# Substitutions in a minibinder against a DUF402 domain-containing protein

The target was a DUF402 domain-containing protein from Dermacoccaceae.

Target sequence: MDSAQPDAQTPIGTPVHLDFRKYDGSEHWQEHYSLLGVDDFGVWLGMEAGTPFARPGMSVVARTNTVRLLPPGARWAACFNAPDPGRLLKAHIYVDITTPVQWSHDAEGFHARMVDVDLDVVERFSGELFIDDEDEFADHTVEFGYPADLVEATEAAARDVLAAVRERRPPFDGTGDSWLTRIRP

Starting minibinder: SREEKIKRLRELLAELNRLIDENAPISAKQKVHRQFVEIAKEFGITNLEPAYNEKSLPIAQQALYIVEHQ

Structure prediction before any mutation:
Amino acid sequence: MDSAQPDAQTPIGTPVHLDFRKYDGSEHWQEHYSLLGVDDFGVWLGMEAGTPFARPGMSVVARTNTVRLLPPGARWAACFNAPDPGRLLKAHIYVDITTPVQWSHDAEGFHARMVDVDLDVVERFSGELFIDDEDEFADHTVEFGYPADLVEATEAAARDVLAAVRERRPPFDGTGDSWLTRIRP
Amino acid sequence: SREEKIKRLRELLAELNRLIDENAPISAKQKVHRQFVEIAKEFGITNLEPAYNEKSLPIAQQALYIVEHQ
Repeated sequence: MDSAQPDAQTPIGTPVHLDFRKYDGSEHWQEHYSLLGVDDFGVWLGMEAGTPFARPGMSVVARTNTVRLLPPGARWAACFNAPDPGRLLKAHIYVDITTPVQWSHDAEGFHARMVDVDLDVVERFSGELFIDDEDEFADHTVEFGYPADLVEATEAAARDVLAAVRERRPPFDGTGDSWLTRIRP
Repeated sequence: SREEKIKRLRELLAELNRLIDENAPISAKQKVHRQFVEIAKEFGITNLEPAYNEKSLPIAQQALYIVEHQ
């Protein structure tokens, strides 16, 4: 199958690479997942605790199992994190605000490329909910010269996601967390 | 000394962790994070984001681990 993105026929466990970019095209975080499934919400991906991920000059490992959701055509990509026994990872739900995913497929698996547009919607395990990185977004708006329509779309997406999480709208109603059980221990 | 600086990194990380749990103002978290970033540069860790955000604490813990095992 030569589909550019995963679909219902794609084998569970197929590698999926998330290729985050800065607006100028330079590399940002590179994350490596396994396909968990595809449904009406989008493409569901899993990453086990201990899995490495990196950006230029910084390599870290996942502290907990993490589910990633890539909805079709959306300007966001959500993470649902398992609890961290060490209590260093505070975010339960972490939603990057992005450009829409550009998919590709090769012998290594699937690649999802998107520009990270700085803003993130975060709900901590404590229940605290907020938009993160507003100062960085303001700085990068000037530094990278974000066009006005990108700024407006990014701010609108952040507000919409914040409201969805606050109101417990699917998949932020426990649906995302339910996919964590599909990551094998 | 090198050992004093590593101890300072540990103290800053613990302080940042506490400030996050206490829901302290972002300015307090940013101040602690900036101090961590500046000291980490002396150990060759030059690419930590200077602005505090939700990813800062786990990334700083990984940076401290690297420094401790140099």

Every structure here, and every verdict on whether binding strengthened, weakened or held, came from computation rather than measurement.

## L48E and Q62V

Binder L48, in a loop, grazed target R55 and M58, while Q62, on the binder's third helix, rested against target V60. Replacing them with glutamate and valine sent predicted affinity down sharply from the starting design.

E48 only brushed target R55, P56 and G57, V62 found no lasting partner, and binder N47 lost its hold on target G57. Valine may have been too short to reach V60, although either substitution could have caused the loss.

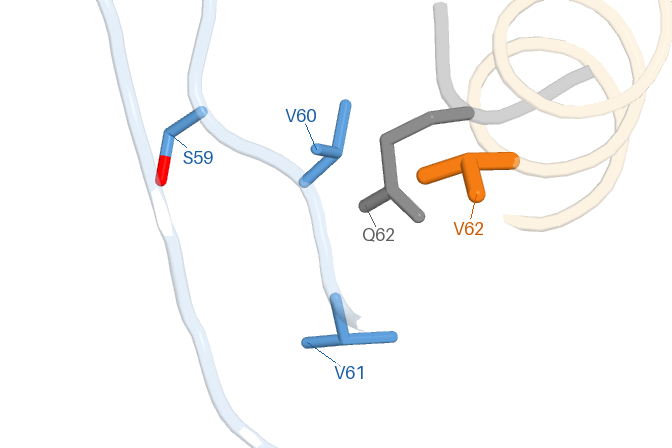
Q62V beside target S59, V60 and V61, with the old side chain in gray, the new one in orange and target residues in blue. In every panel, a dashed line is a polar contact in that particular model; the discussion ignores those that don't recur across predictions.

## N47H and Q62R

The binder's loop residue N47 hydrogen-bonded through its backbone to target R55 and also bonded to the backbone of P56 and G57. This mutant made it histidine and put arginine at position 62, beside target V60. The result was a predicted loss.

R62 still met V60, and H47 kept the R55 bond and lay against G57, but the bonds to P56 and G57 were gone. A bulkier ring may have fitted this target loop poorly.

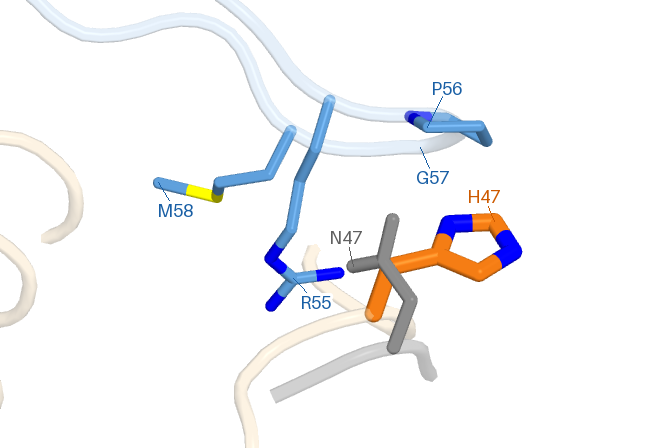
N47H next to target R55, P56, G57 and M58.

## L57V

L57, on the binder's third helix, leaned on target L88. Shortening it to valine brought a large predicted loss.

The mutant could not be placed reliably on the target. Valine has less reach than leucine and is less comfortable in a helix, and either might have mattered. The starting design remained the current lead.

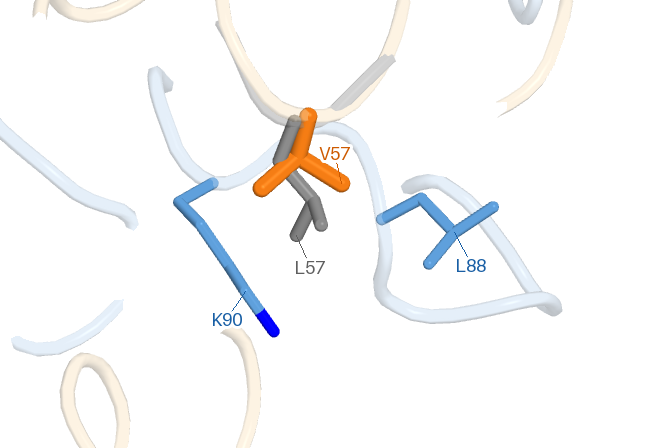
L57V near target L88 and K90, with the mutant laid onto the earlier design's pose.

## K55M

Binder K55, at the start of the third helix, lay against target Y94. With methionine there, predicted affinity rose, and this mutant became the current lead.

M55 kept Y94 and added target L89, which binder P58 now touched too. Methionine is long and flexible like lysine but uncharged, so it probably suited this greasy patch better. The gain came even though binder N47 lost its bond to target G57 and binder I59 slipped off target M58.

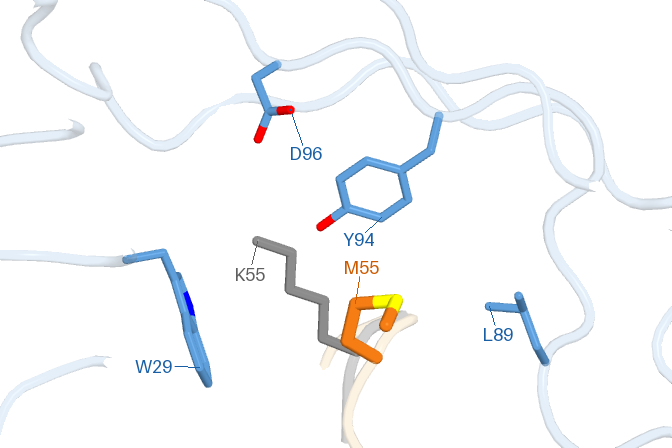
K55M among target W29, L89, Y94 and D96.

## L57Y

Binder L57, the partner of target L88, was next enlarged to tyrosine. Predicted affinity fell far below that of the current lead.

No trustworthy binding arrangement emerged. With both a smaller and a larger side chain faring badly, the site seemed to need something close to leucine's shape.

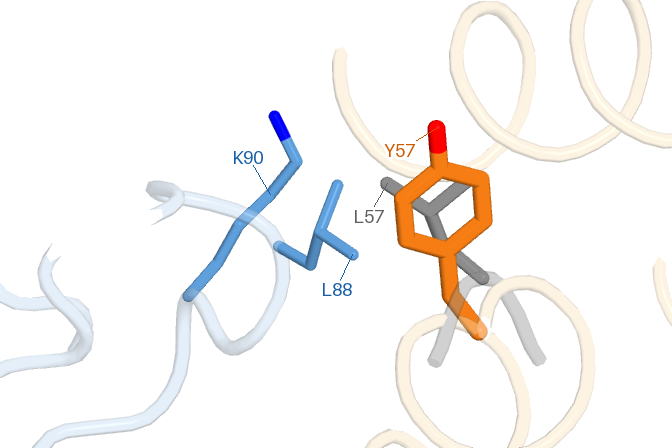
L57Y beside target L88 and K90.

## Q62H

In the current lead, binder Q62 touched target V60 and hydrogen-bonded to the backbone of V61. Histidine left predicted affinity about where it was and was not carried forward.

H62 kept the V60 contact and bonded to the backbone of target S59 instead. Trading one backbone bond for another plausibly made this an even exchange.

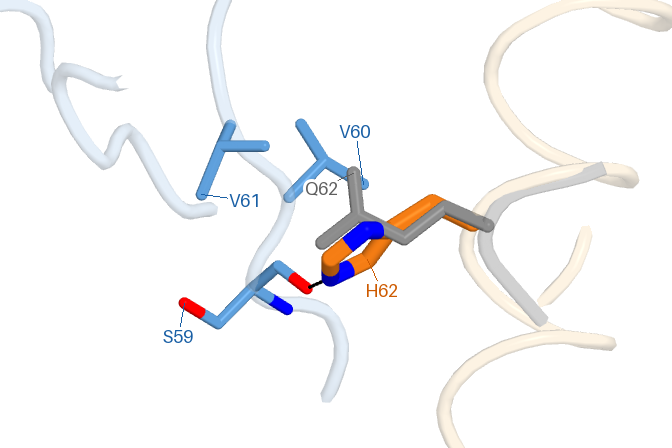
Q62H alongside target S59, V60 and V61.

## E54P and P58S

The binder's loop residue E54 lay against target Y94, V122 and R124, formed a salt bridge with R124, and bonded through its backbone to D132, despite their shared negative charge. Binder P58 touched target L88 and L89. Changing E54 to proline and P58 to serine produced a steep predicted loss.

The model left the mutant's position uncertain. Proline lacks both a charge and a backbone NH, while serine offers leucines little nonpolar surface, so both substitutions were plausible culprits.

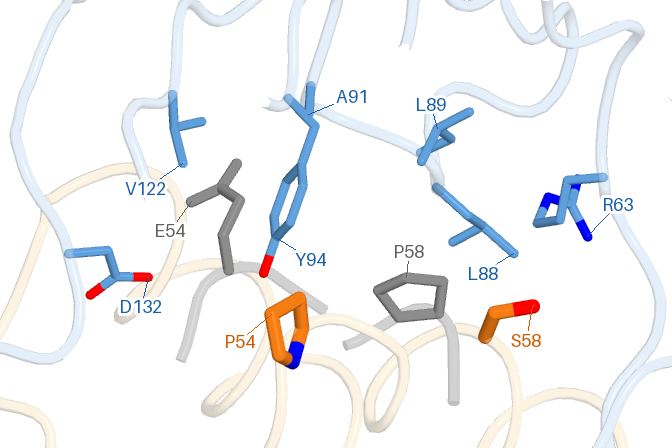
E54P and P58S with target residues including L88, L89, Y94, V122 and D132.

## N23H and I59M

Binder N23, in the loop after the first helix, skimmed target R124 and E128, and I59, on the third helix, touched target W29. With histidine at 23 and methionine at 59, predicted affinity dropped a long way.

Yet H23 bonded to E128 and met target F130, while M59 reached target W29, M58 and V60. Elsewhere, binder E49 gained a salt bridge to target R55, and binder N47 lost its backbone bond to that residue. The contacts did not readily explain so large a loss.

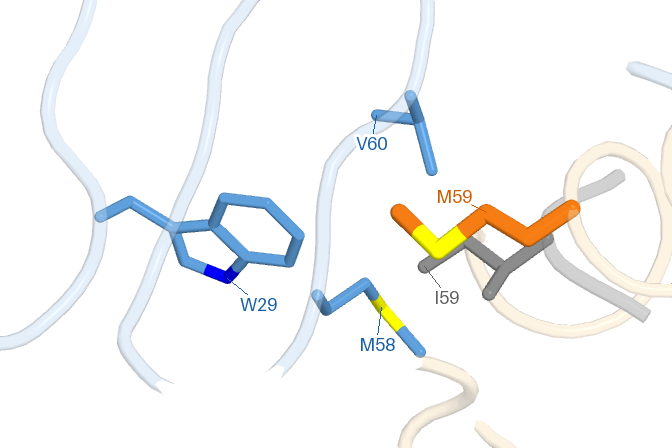
I59M facing target W29, M58 and V60.

## E54Y and M55F

This mutant put tyrosine in place of binder E54, the salt-bridge partner of target R124, and phenylalanine in place of M55, which touched target L89 and Y94. Predicted affinity fell.

The binder adopted a different pose, in which neither ring held a steady contact. Lost charge pairing, added bulk or both may have dislodged it.

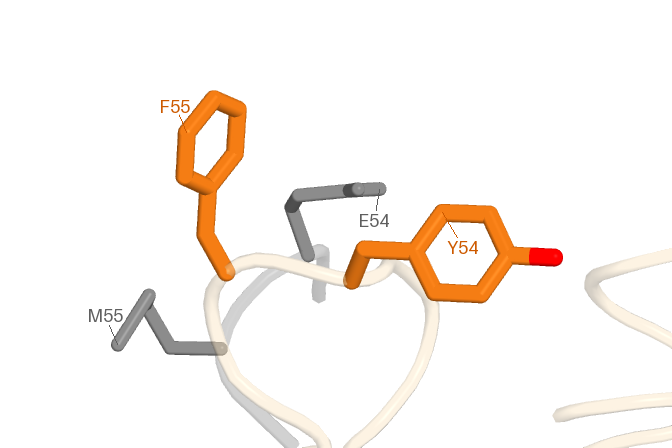
E54Y and M55F, with the old binder laid onto the new pose and no target residue close enough to draw.

## E54Y and Q61Y

Tyrosine again replaced binder E54 beside target R124, and another replaced Q61, which met target L88 from the third helix. The predicted loss was large.

No dependable pose was found. Every mutant lacking E54 had now lost or changed its pose, suggesting an anchoring role, although each also carried a second substitution.

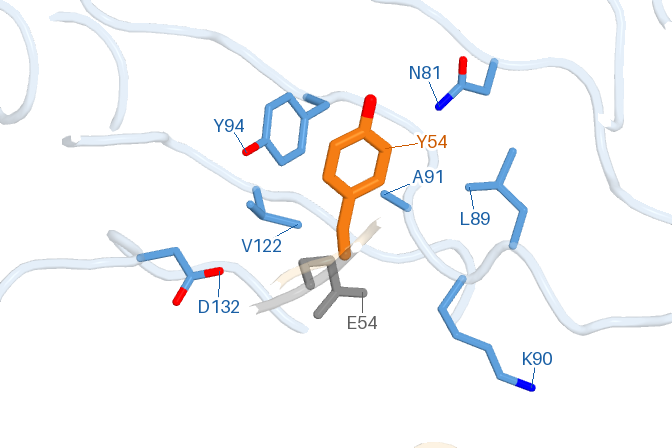
E54Y amid target residues including A91, Y94, V122 and D132.

## K29I and P58M

K29, on the binder's second helix, sat near the like-charged target R124, and binder P58 touched target L88 and L89. Isoleucine at 29 with methionine at 58 made little difference to predicted affinity, so the current lead stood.

I29 made no consistent contact, and M58 turned to target R63. Binder M55 traded target L89 for F53, binder E49 paired with target R55, and binder L48 left target M58. Gains and losses may have cancelled.

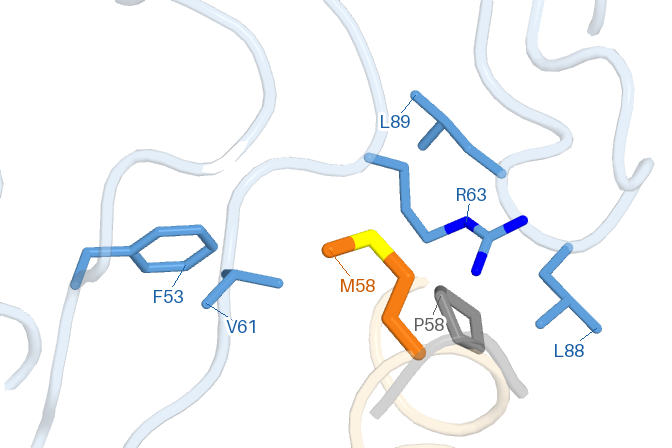
P58M near target F53, V61, R63, L88 and L89.

## L57M

Methionine took the place of binder L57, which sat against target L88. A heavy predicted loss followed.

M57 scarcely reached L88, and binder M55 and P58 both came away from target L89. Being hydrophobic was apparently not enough: leucine's branched tip may have seated this whole end of the helix.

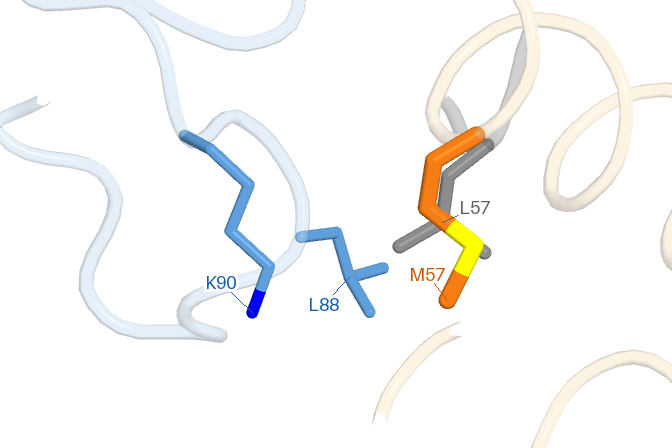
L57M next to target L88 and K90.

## D21T and E49M

D21, on the binder's first helix, formed a salt bridge with target K90, while loop residue E49 sat near the like-charged target E136. When they became threonine and methionine, predicted affinity plunged.

T21 and M49 made only glancing contact with target K90 and R55, respectively. The broken salt bridge may have contributed, or methionine may have suited its charged surroundings poorly.

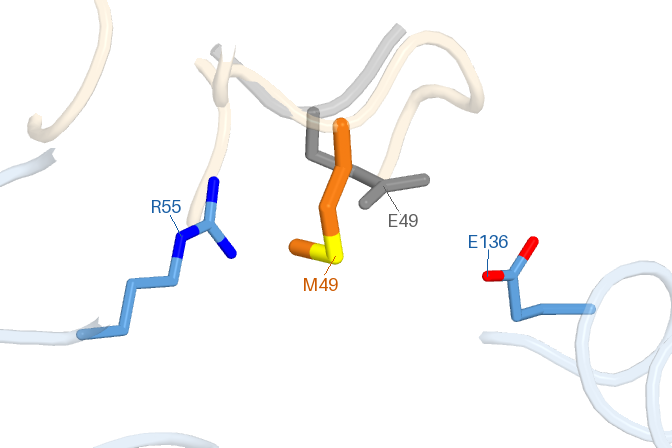
E49M with target R55 and E136.

## E49N and A51Y

Binder E49, close to target E136, became asparagine, and A51, a residue in the same loop with no stable target contact, became tyrosine. The pair gave a predicted gain and joined M55 in the current lead.

Y51 lay along target D135, E136 and D139, in a helix, and hydrogen-bonded to D139. N49 lightly touched target R55 and E136, and binder N53 bonded to target D133. Removing a negative charge while adding a hydrogen-bonding ring probably suited this acidic surface, though neither substitution was tested alone.

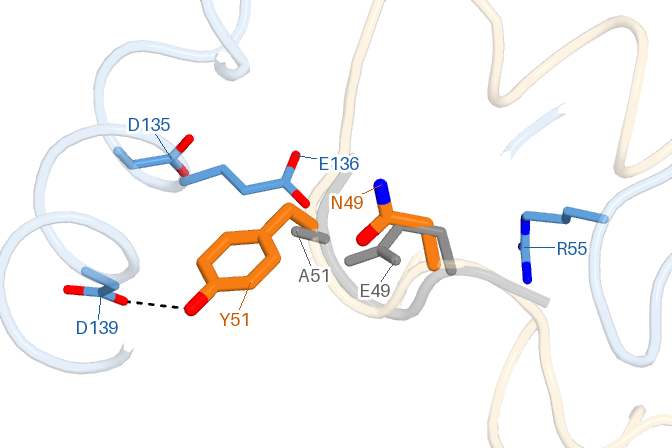
A51Y and E49N beside target R55, D135, E136 and D139.

## N47G and I59Y

Binder N47 touched target G57 and bonded through its backbone to R55, while binder I59 met target W29 and M58. With glycine at 47 and tyrosine at 59, predicted affinity climbed, and both were kept.

Y59 spread across target W29, F53, M58 and V60. G47 kept the R55 bond, and both it and binder T46 formed backbone-to-backbone bonds with target G57. Glycine may have let the loops draw closer while tyrosine filled the hydrophobic patch, but their contributions could not be separated. Binder N17 and D21 lost their bonds to target K90, which therefore seemed dispensable here.

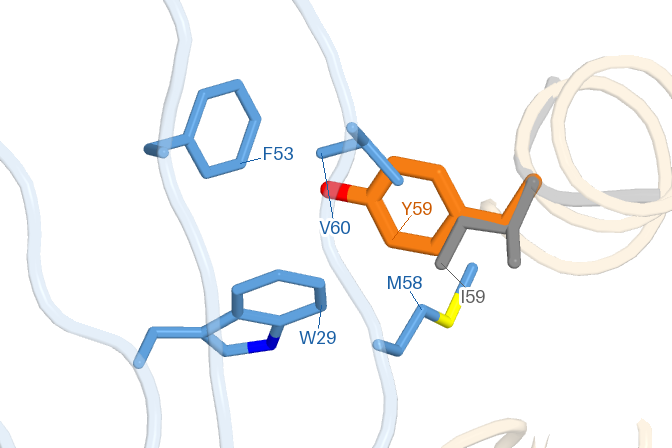
I59Y against target W29, F53, M58 and V60.

## The final design

The best design combined N47G, E49N, A51Y, K55M and I59Y. Its predicted affinity was far above the start's, and its interface was modelled with confidence.

Final sequence: SREEKIKRLRELLAELNRLIDENAPISAKQKVHRQFVEIAKEFGITGLNPYYNEMSLPYAQQALYIVEHQ

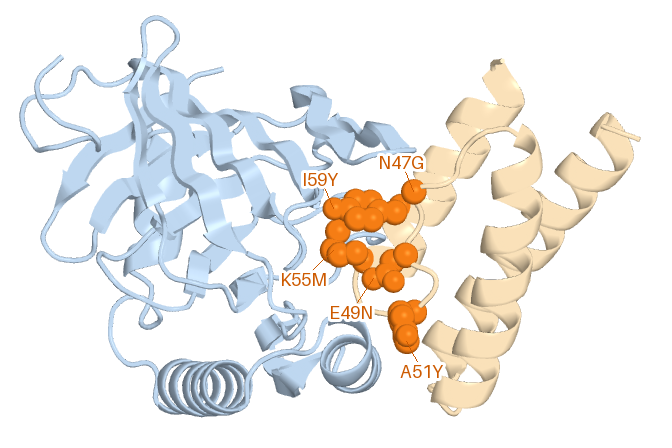
The whole final complex, with the target in pale blue, the binder in pale orange and side chains that differ from the start as orange spheres.

## What this target wants

The predictions favored an interface carried by binder positions 46 to 62. The clearest preferences came from single substitutions on the third helix: methionine over lysine at 55, against target L89 and Y94, and leucine at 57, against target L88. At 62, glutamine or histidine could touch target V60 while bonding to nearby backbone.

Paired substitutions supported tyrosine at 59 for the hydrophobic patch around target W29, and glycine at 47 for backbone bonding to target G57. They also favored neutral, polar asparagine at 49 with tyrosine at 51 along the target's acidic helix, and keeping glutamate at 54 opposite target R124.

The predictions argued against valine, tyrosine or methionine at 57 and, less directly, against replacing E54 or combining E48 with V62. Extra contacts alone were no guarantee of a predicted gain, as N23H with I59M showed.